# Tuning a nanobody against an Algoriphagus DUF6933 protein

Our target is a DUF6933 domain-containing protein from Algoriphagus.

Target sequence: MSTQIYVSKKLEKLIKNYITPSGSTENTGILGKWNATVFFTSGRKNWLLYNPKTHYSLILENLSAKDLPNIREMIAEELQLQLTVDGIDATQEQVNWLMDEINFLPTDADRSATAHINQLLYIIEFHQHPEYYKSLAELNFDLNDRIFSLDGSSRFTQLTKPKEQMKKILGVYLASSQDKPINPSQLN

Starting nanobody, numbered sequentially along the chain: QVQLQESGGGLVQAGGSLRLSCAASGSLSNLLGIGWYRQAPGKQRELVAAITFDGYPLYANSVKGRFTISRDNAANTVYLQMNSLKPEDTAVYYCNVKKLSGSGKVESYWGQGTQVTVSS

Folding the sequences together gives this model.
């Protein structure tokens, strides 16, 4: 199982040596793809990851080139932390399965994902103003607690939150995994 | 090529309520948000409230708990319900649309403004 993360051109320039050629990955996990970009606060580089299937987002703060060898582990650790904050009971081992074999790919030019990322960046940038300040840690929670419509309409009856969509998808997956524990020494 | 039509301003006594409306039309692709700014005489224009294209509300601290922003996507209309009005809320209120250009720059479009006057 592999996790495909499509990066913006801005982010691609910063991680050239970590880009997998397009079309070299075959499968995605239950969460599907992510789209990612870089943004700056107070001279620090941060990554924003967005999952179109759930609308869930993830902020990794204060990244530099020295973090890149460990970036895949850092993504999985941050995801596990945010799932815990959102009341989703997943172990680090289960999250490592969900985010297995992370591949960074050039942009897939997904206009819908780009529009949602730009909206999230707008909210983040608004809250960097001293009068309305929120830390990136607070925003990591708040962005997944926001209300949206599943079909993109605020008038539809299917109002939900990114964390609730994540709970729904992971609830099915985690129940299946617990029913059939995998022993790594018995995998061939 | 965004057109904004504001309505709902007027004179109201302190403690009263008003509801502002802003209907947006024209090219609304790449919309970031729609909202309200205000400018009192001798002061700079300040944000009052905005709502993102995805429905996330943003409020100035001075209006939290008194003002509520909402959106009717079918009509591309944003409403500002203003309750418990105070004389310091007296200002010209401007509708604002923010969107991304094709080059990725933020563009702002402004309405003509509607006067809100709160008498003591």
């Amino acid at each position: 199982m592999s996790t495909q993360i499509y990066v913006s051109k801005k982010l691609e320039k910063l991680i050239k040596n970590y880009i997998t050629p397009s079309g070299s990955t075959e499968n995605t996990g239950i969460l599907g793809k992510w789209n990612a970009t870089v943004f700056f606060t107070s001279g620090r580089k941060n990554w924003l990851l967005y999952n179109p299937k759930t609308h869930y987002s993830l902020i990794l703060e204060n990244l530099s080139a020295k973090d890149l060898p460990n970036i895949r582990e850092m993504i999985a650790e941050e995801l596990q932390l945010q799932l815990t904050v959102d009341g989703i009971d997943a172990t680090q081992e289960q999250v490592n399965w969900l985010m297995d074999e992370i591949n960074f790919l050039p942009t897939d030019a997904d206009r819908s994902a780009t529009a949602h990322i730009n909206q999230l960046l707008y909210i983040i940038e608004f809250h960097q103003h001293p009068e309305y300040y929120k830390s990136l840690a607070e925003l990591n929670f708040d962005l997944n607690d926001r209300i949206f419509s599943l079909d993109g309409s605020s008038r539809f009856t299917q109002l939900t939150k990114p964390k609730e969509q994540m709970k729904k998808i992971l609830g099915v997956y985690l129940a299946s995994s617990q029913d059939k524990p995998i022993n790594p020494s018995q995998l061939n | 090529q965004v057109q904004l039509q504001e309505s709902g301003g007027g004179l109201v006594q302190a403690g009263g309520s008003l509801r502002l409306s802003c209907a947006a039309s024209g090219s609304l692709s790449n919309l970031l948000g729609i909202g309200w700014y205000r400018q009192a005489p001798g002061k700079q224009r300040e944000l009052v409230a905005a709502i993102t294209f995805d429905g996330y509300p943003l409020y100035a601290n001075s209006v939290k708990g008194r003002f509520t922003i909402s959106r009717d996507n079918a009509a591309n209309t944003v409403y500002l319900q203003m309750n418990s009005l105070k004389p310091e809320d007296t200002a010209v209120y401007y509708c604002n649309v923010k969107k991304l250009s094709g080059s990725g720059k933020v563009e702002s479009y402004w309405g003509q403004g509607t006067q809100v006057t709160v008498s003591s």

Every structure and binding outcome here comes from a computer prediction, and none has been measured.

## 1. G104D

For this binder, G104D is predicted to be about binding-neutral. Position 104, in CDR3, makes no lasting contact with the target as either glycine or aspartate, so the new charge presumably has nothing to attract or repel. We keep the starting design.

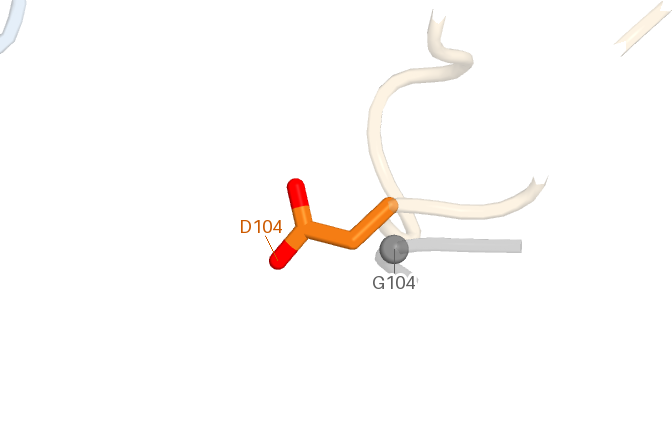
G104D, with no target residue near enough to draw; close-ups show the old side chain in gray, the new in orange and target residues in blue. Dashes in these pictures mark polar contacts in a single prediction; a bond that most other predictions lack is treated as absent in the text.

## 2. D54G

The mutant containing D54G is predicted to bind more loosely. Asp54, in CDR2, forms a salt bridge with the target's Arg146, rests against its Phe148 and makes a backbone hydrogen bond to its Gln119. With glycine, the nanobody has no reliable placement. Losing the charge and loosening the loop could both contribute.

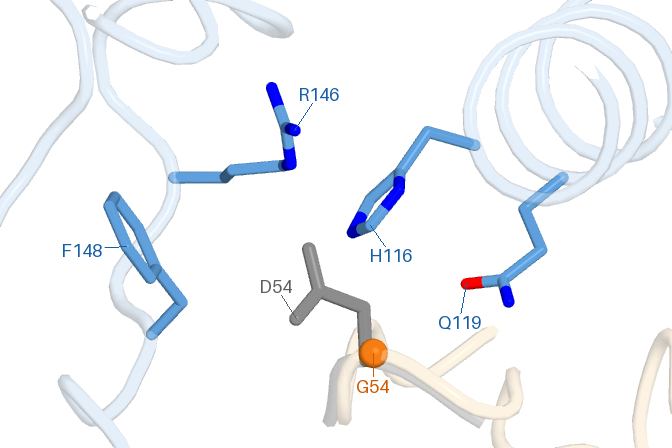
D54G, with the target's His116, Gln119, Arg146 and Phe148.

## 3. K98E

For K98E, the prediction is worse binding. Lys98, in CDR3, lies against the target's Tyr122, and with glutamate the docking becomes uncertain. An aromatic face is a good partner for lysine's long chain and positive charge, so a shorter, negative side chain probably suits it poorly.

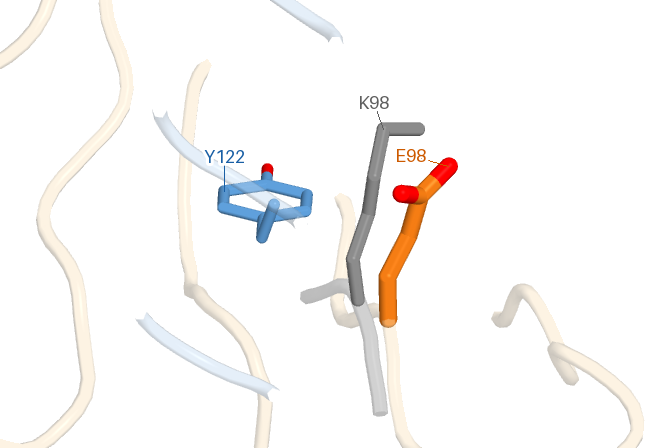
K98E, with the target's Tyr122.

## 4. Y56D

Y56D is predicted to hinder binding severely. The ring of Tyr56, in CDR2, covers the target's Ile123 and Arg146. You might expect aspartate to pair with that arginine, but no convincing complex emerges. Charge seems a poor substitute for the ring's broad surface.

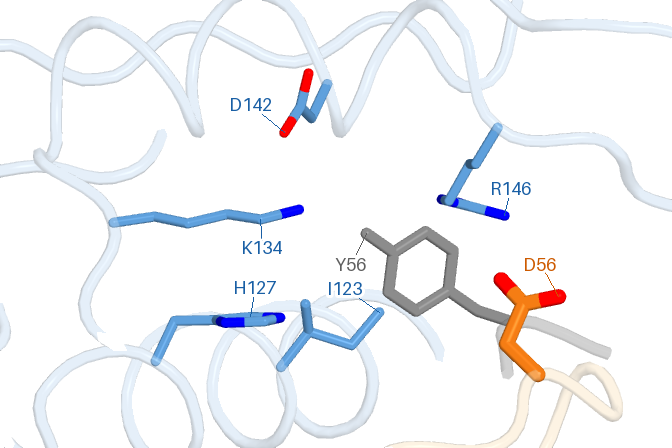
Y56D, with target residues including Ile123 and Arg146.

## 5. L32N

With L32N, the nanobody is expected to hold the target more loosely. Leu32, in CDR1, sits against the target's Asn118 and Tyr122, while the asparagine mutant has no dependable binding position. The two side chains are similar in size, which suggests that this spot needs a nonpolar one.

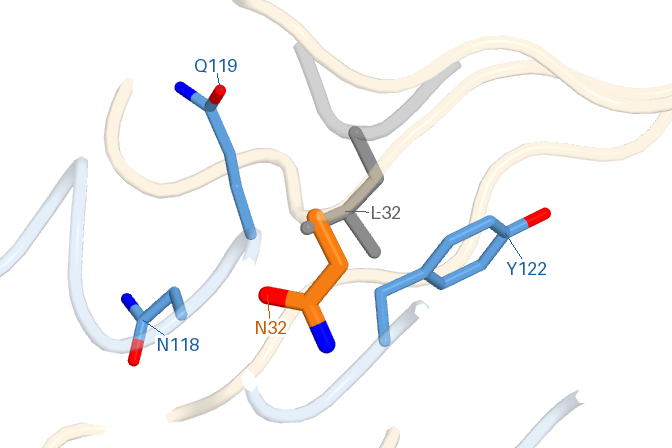
L32N, with the target's Asn118, Gln119 and Tyr122.

## 6. Y59I

Y59I comes out worse in the prediction. Tyr59, in CDR2, only grazes the target's Tyr132, yet isoleucine leaves the whole arrangement in doubt. So faint a contact hardly explains that; perhaps the tyrosine supports the nanobody's own structure. The starting sequence is still the best design so far.

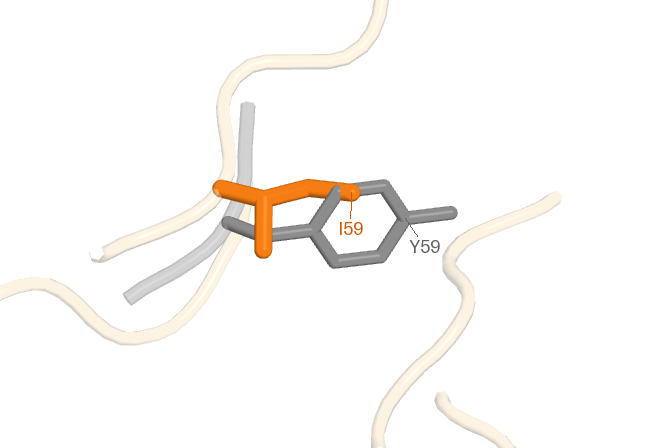
Y59I, with no target residue close enough to show.

## 7. L32I

For this binder, L32I is predicted to help binding greatly. Isoleucine keeps leucine's contacts with the target's Asn118 and Tyr122 and also reaches Gln119. Around it, the binder's Ala50 takes over from Thr52 against target Tyr122, binder Leu58 picks up target Ile123, and binder Leu100 shifts from target Asn118 to Thr114.

All we have done is move a branch closer to the backbone. Unlike asparagine, isoleucine keeps this position nonpolar, and its shape apparently seats the nanobody better against the target's helix. We carry L32I forward.

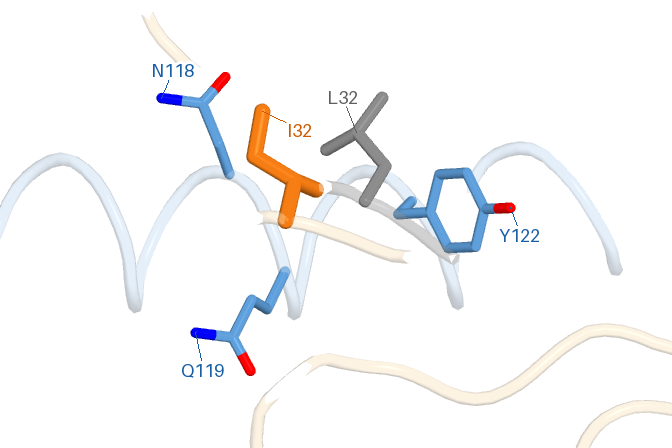
L32I, with the target's Asn118, Gln119 and Tyr122.

## 8. G102R

The mutant containing G102R is predicted to bind about as tightly as the best design so far. Gly102, in CDR3, makes a backbone hydrogen bond to the target's Arg111, and arginine preserves it. A bond through the backbone can survive a change of side chain, which probably explains the tolerance. We leave glycine in place.

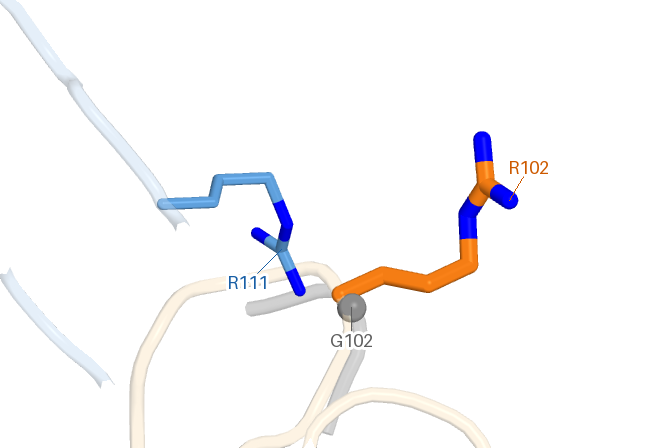
G102R, with the target's Arg111.

## 9. V106F

The predicted verdict on V106F is weaker binding. Val106, in CDR3, just brushes the target's Asn118, whereas phenylalanine leans on its Tyr122. The binder's Phe53 gains contact with target Ala115, His116 and Gln119, but Ile32, Ala50 and Leu58 lose their respective contacts with target Gln119, Tyr122 and Ile123.

Those are contacts that arrived with L32I. The added ring may be nudging the nanobody out of that fit, and we drop the swap.

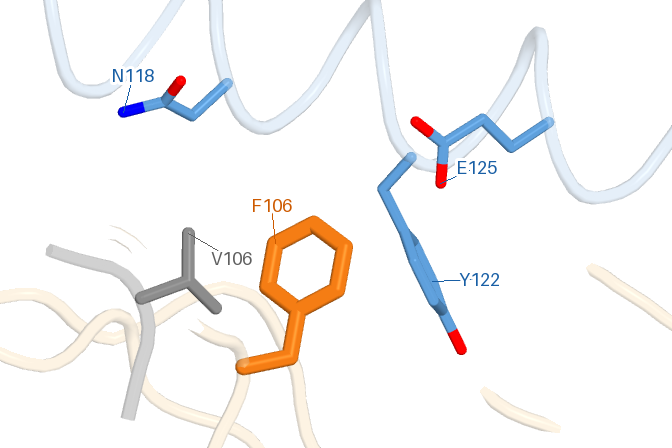
V106F, with the target's Asn118, Tyr122 and Glu125.

## 10. Y56R

Y56R is predicted to hinder binding badly. Tyr56 lies across the target's Ile123 and Arg146, and with arginine in its place the complex cannot be modelled with confidence. Repulsion from Arg146 is possible, but aspartate also does far worse here. The simpler inference is that both mutants miss the ring.

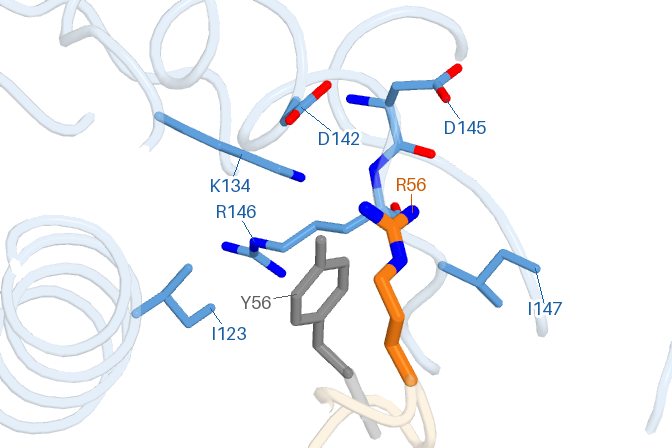
Y56R, with target residues including Ile123, Asp142, Asp145 and Arg146.

## 11. G55N

The mutant containing G55N is predicted to bind more tightly. Neither glycine nor asparagine at this CDR2 position stays in touch with the target. What changes is the neighborhood: the binder's Phe53 settles against target Ala115, His116 and Gln119. Meanwhile, binder Ile32 loses target Gln119, and binder Asp54 loses both Phe148 and its salt bridge with Arg146.

These trades don't readily explain the gain. Asparagine can adopt many of the turn conformations that glycine does, with less flexibility, so it may steady the loop. The best design so far now carries L32I and G55N.

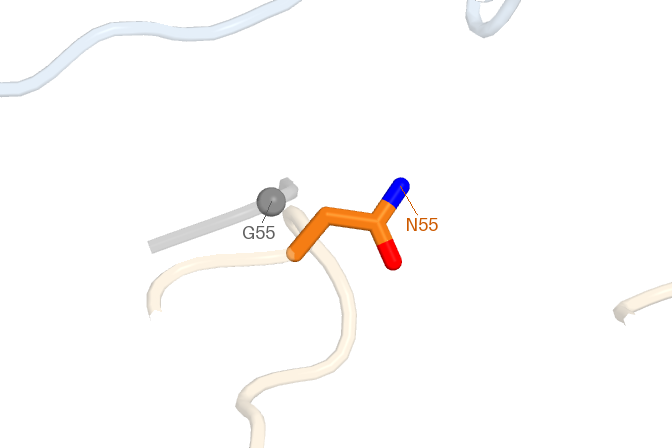
G55N, with no target residue within drawing range.

## 12. F53I

For F53I, the prediction is a poorer binder. Phe53, in CDR2, touches the target's Ala115, His116 and Gln119, and isoleucine keeps only His116 and Gln119. The binder's Asn30 meets target Arg111, and Ile32 moves onto target Ala115 and Gln119. Binder Ile32 and Leu58 both leave target Tyr122, and binder Ala60 leaves target Tyr132.

Isoleucine's branch near the backbone may sit awkwardly in this loop, shifting the nanobody off Tyr122. We don't keep it.

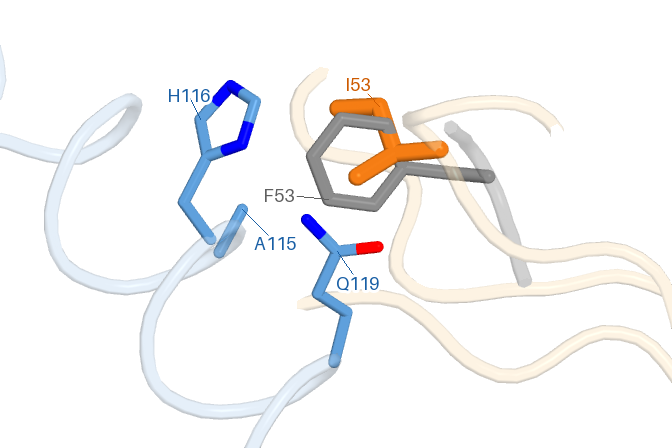
F53I, with the target's Ala115, His116 and Gln119.

## 13. D54G

On the design carrying L32I and G55N, D54G is predicted to hinder binding greatly. Glycine keeps the backbone hydrogen bond to the target's Gln119 but loses aspartate's packing against it. The binder's Thr52 loses its own hydrogen bond to Gln119, and Phe53 slips off target Ala115 and His116, although binder Ile32 regains Gln119.

Notice that there is no salt bridge to lose this time. That suggests Asp54 also helps hold CDR2 in shape.

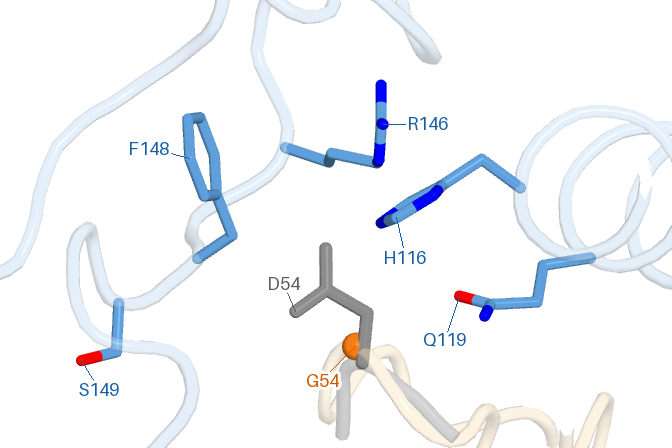
D54G, with target residues including His116, Gln119, Arg146 and Phe148.

## 14. L100N

With L100N, we get a looser predicted grip. Leu100, in CDR3, nestles against the target's Thr114 and Ala115. Asparagine gives those up to touch and hydrogen-bond with the target's Asn118. Polar groups can already bond to water, so the new bond probably fails to repay the lost nonpolar contact.

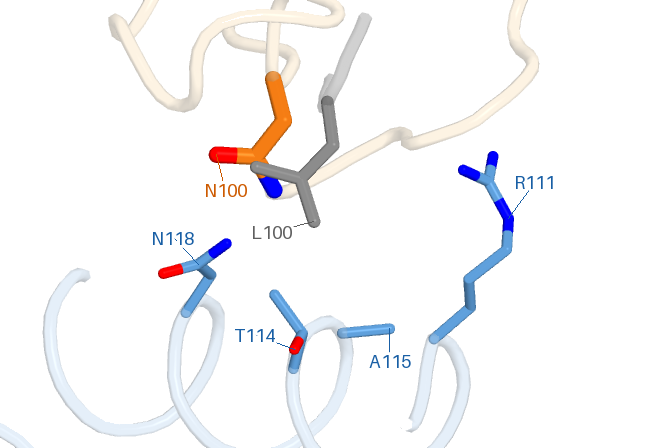
L100N, with the target's Arg111, Thr114, Ala115 and Asn118.

## 15. F53A

F53A earns a better prediction than the best design so far. Alanine gives up phenylalanine's contacts with the target's Ala115 and His116, keeping only Gln119. The binder's Thr52 loses its packing and hydrogen bond with Gln119, and binder Ala60 loses target Tyr132. In exchange, binder Ile32 returns to target Gln119, and binder Asp54 to target Phe148.

Why should alanine help where isoleucine hurts? Plausibly it makes room for its neighbors to settle, without adding a branch beside the backbone. We carry F53A forward with L32I and G55N.

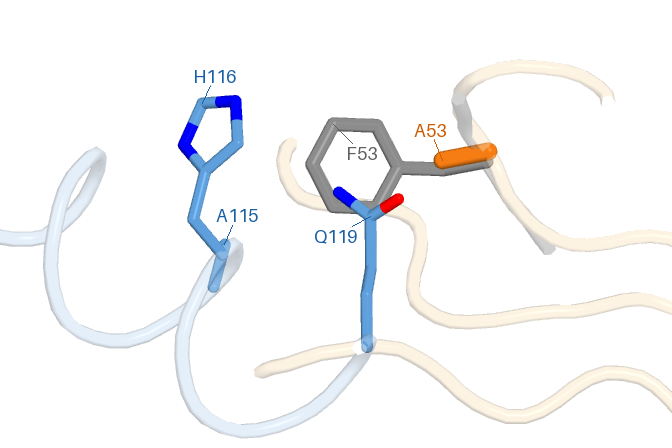
F53A, with the target's Ala115, His116 and Gln119.

## 16. G35M

For this binder, G35M is predicted to hinder binding severely. Gly35, in CDR1, is only just within reach of the target's Tyr122. Methionine presses against that ring, while the binder's Ile32 and Ala50 lose it and binder Ala53 loses target Gln119. New contacts from binder Asn30 to target Arg111 and from binder Thr52 to target Gln119, including a hydrogen bond, don't compensate.

The likely lesson is that glycine leaves a space the target's tyrosine needs.

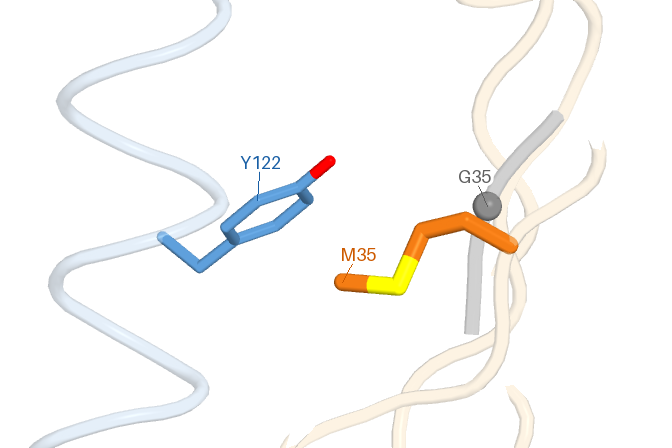
G35M, with the target's Tyr122.

## 17. L100N

Added to the design that now includes F53A, L100N is predicted to bind more loosely. As before, asparagine trades the target's Thr114 and Ala115 for contact and a hydrogen bond with Asn118. Binder Ile32 also loses target Gln119, binder Asp54 loses target Phe148, and binder Ser101 loses its backbone hydrogen bond to target Arg111.

The binder's Ala60 gains target Tyr132, but its Glu46 approaches the like-charged target Glu131. Leucine seems to help position the nanobody beyond its own small patch.

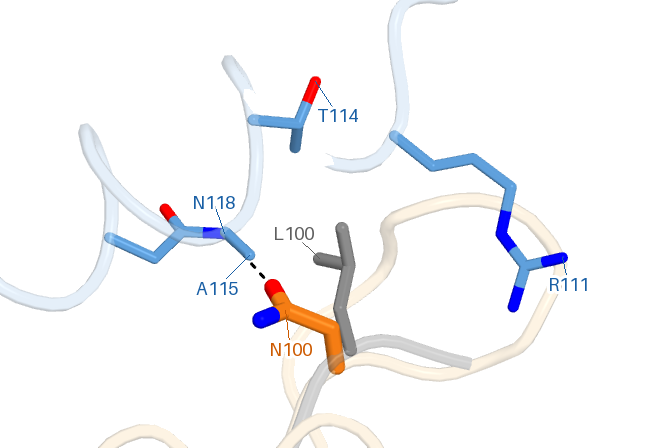
L100N in the design with Ala53, with the target's Arg111, Thr114, Ala115 and Asn118.

## 18. L100Y

For L100Y, the prediction is far worse binding. Tyrosine keeps leucine's contact with the target's Thr114 but loses Ala115. Once more, binder Ile32 parts from target Gln119, and binder Asp54 from target Phe148. Taken with asparagine, this suggests a site that suits a medium-sized aliphatic side chain better than a polar amide or a large, rigid ring.

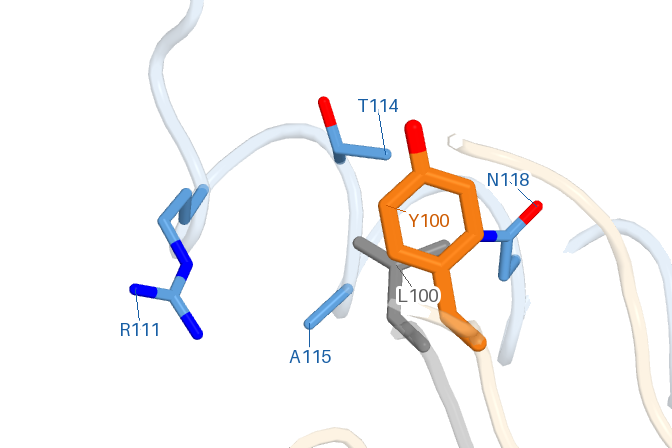
L100Y, with the target's Arg111, Thr114, Ala115 and Asn118.

## What this target wants

The best design overall combines L32I, F53A and G55N. It is predicted to bind far better than the starting nanobody, with a confidently modelled interface that includes the salt bridge from binder Asp54 to target Arg146.

Final sequence: QVQLQESGGGLVQAGGSLRLSCAASGSLSNLIGIGWYRQAPGKQRELVAAITADNYPLYANSVKGRFTISRDNAANTVYLQMNSLKPEDTAVYYCNVKKLSGSGKVESYWGQGTQVTVSS

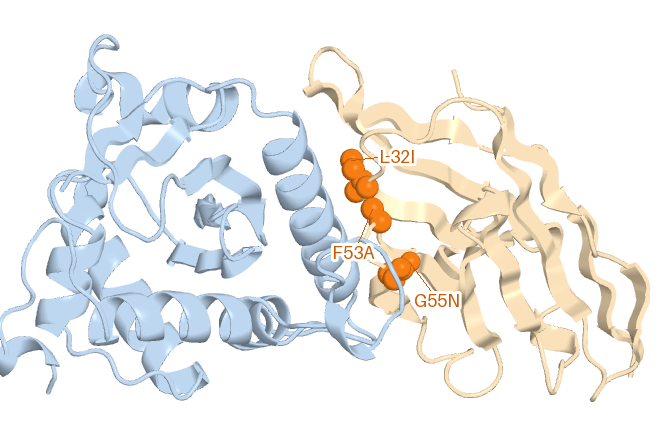
The final complex, with the target in pale blue, the nanobody in pale orange and the side chains that differ from the start as orange spheres.

The predictions favor a close, mostly nonpolar fit around the target's helical residues Tyr122, Ile123 and Phe126. The binder's Ile32, Ala50, Lys98 and Leu58 surround Tyr122, while its Thr52, Tyr56 and Leu58 cover Ile123, and its Leu47 and Leu58 meet Phe126. Among the side chains tried, the preferences are isoleucine at 32, lysine at 98, an aromatic ring at 56, and glycine at 35 to leave room.

In CDR2, they favor a small alanine at 53, aspartate at 54 facing the target's Gln119, Arg146 and Phe148, and asparagine at 55, probably for loop shape. In CDR3, they favor leucine at 100 against target Thr114 and Ala115. Hydrogen bonds line the edges, from the backbone of binder Ser101 and Gly102 to target Arg111, and from binder Asn61 to the backbone of target Glu131. Binder positions 102 and 104 each tolerate the charged swap tried, without gain.

What the predictions discourage is crowding the target's Tyr122 from binder positions 35 or 106, putting asparagine at 32 or 100, or giving 100 a bulky ring. They also argue against either charge at 56, a negative charge at 98, glycine at 54, and isoleucine at 53 or 59. On this surface, a new contact seems worthwhile only when the neighboring residues still fit well around it.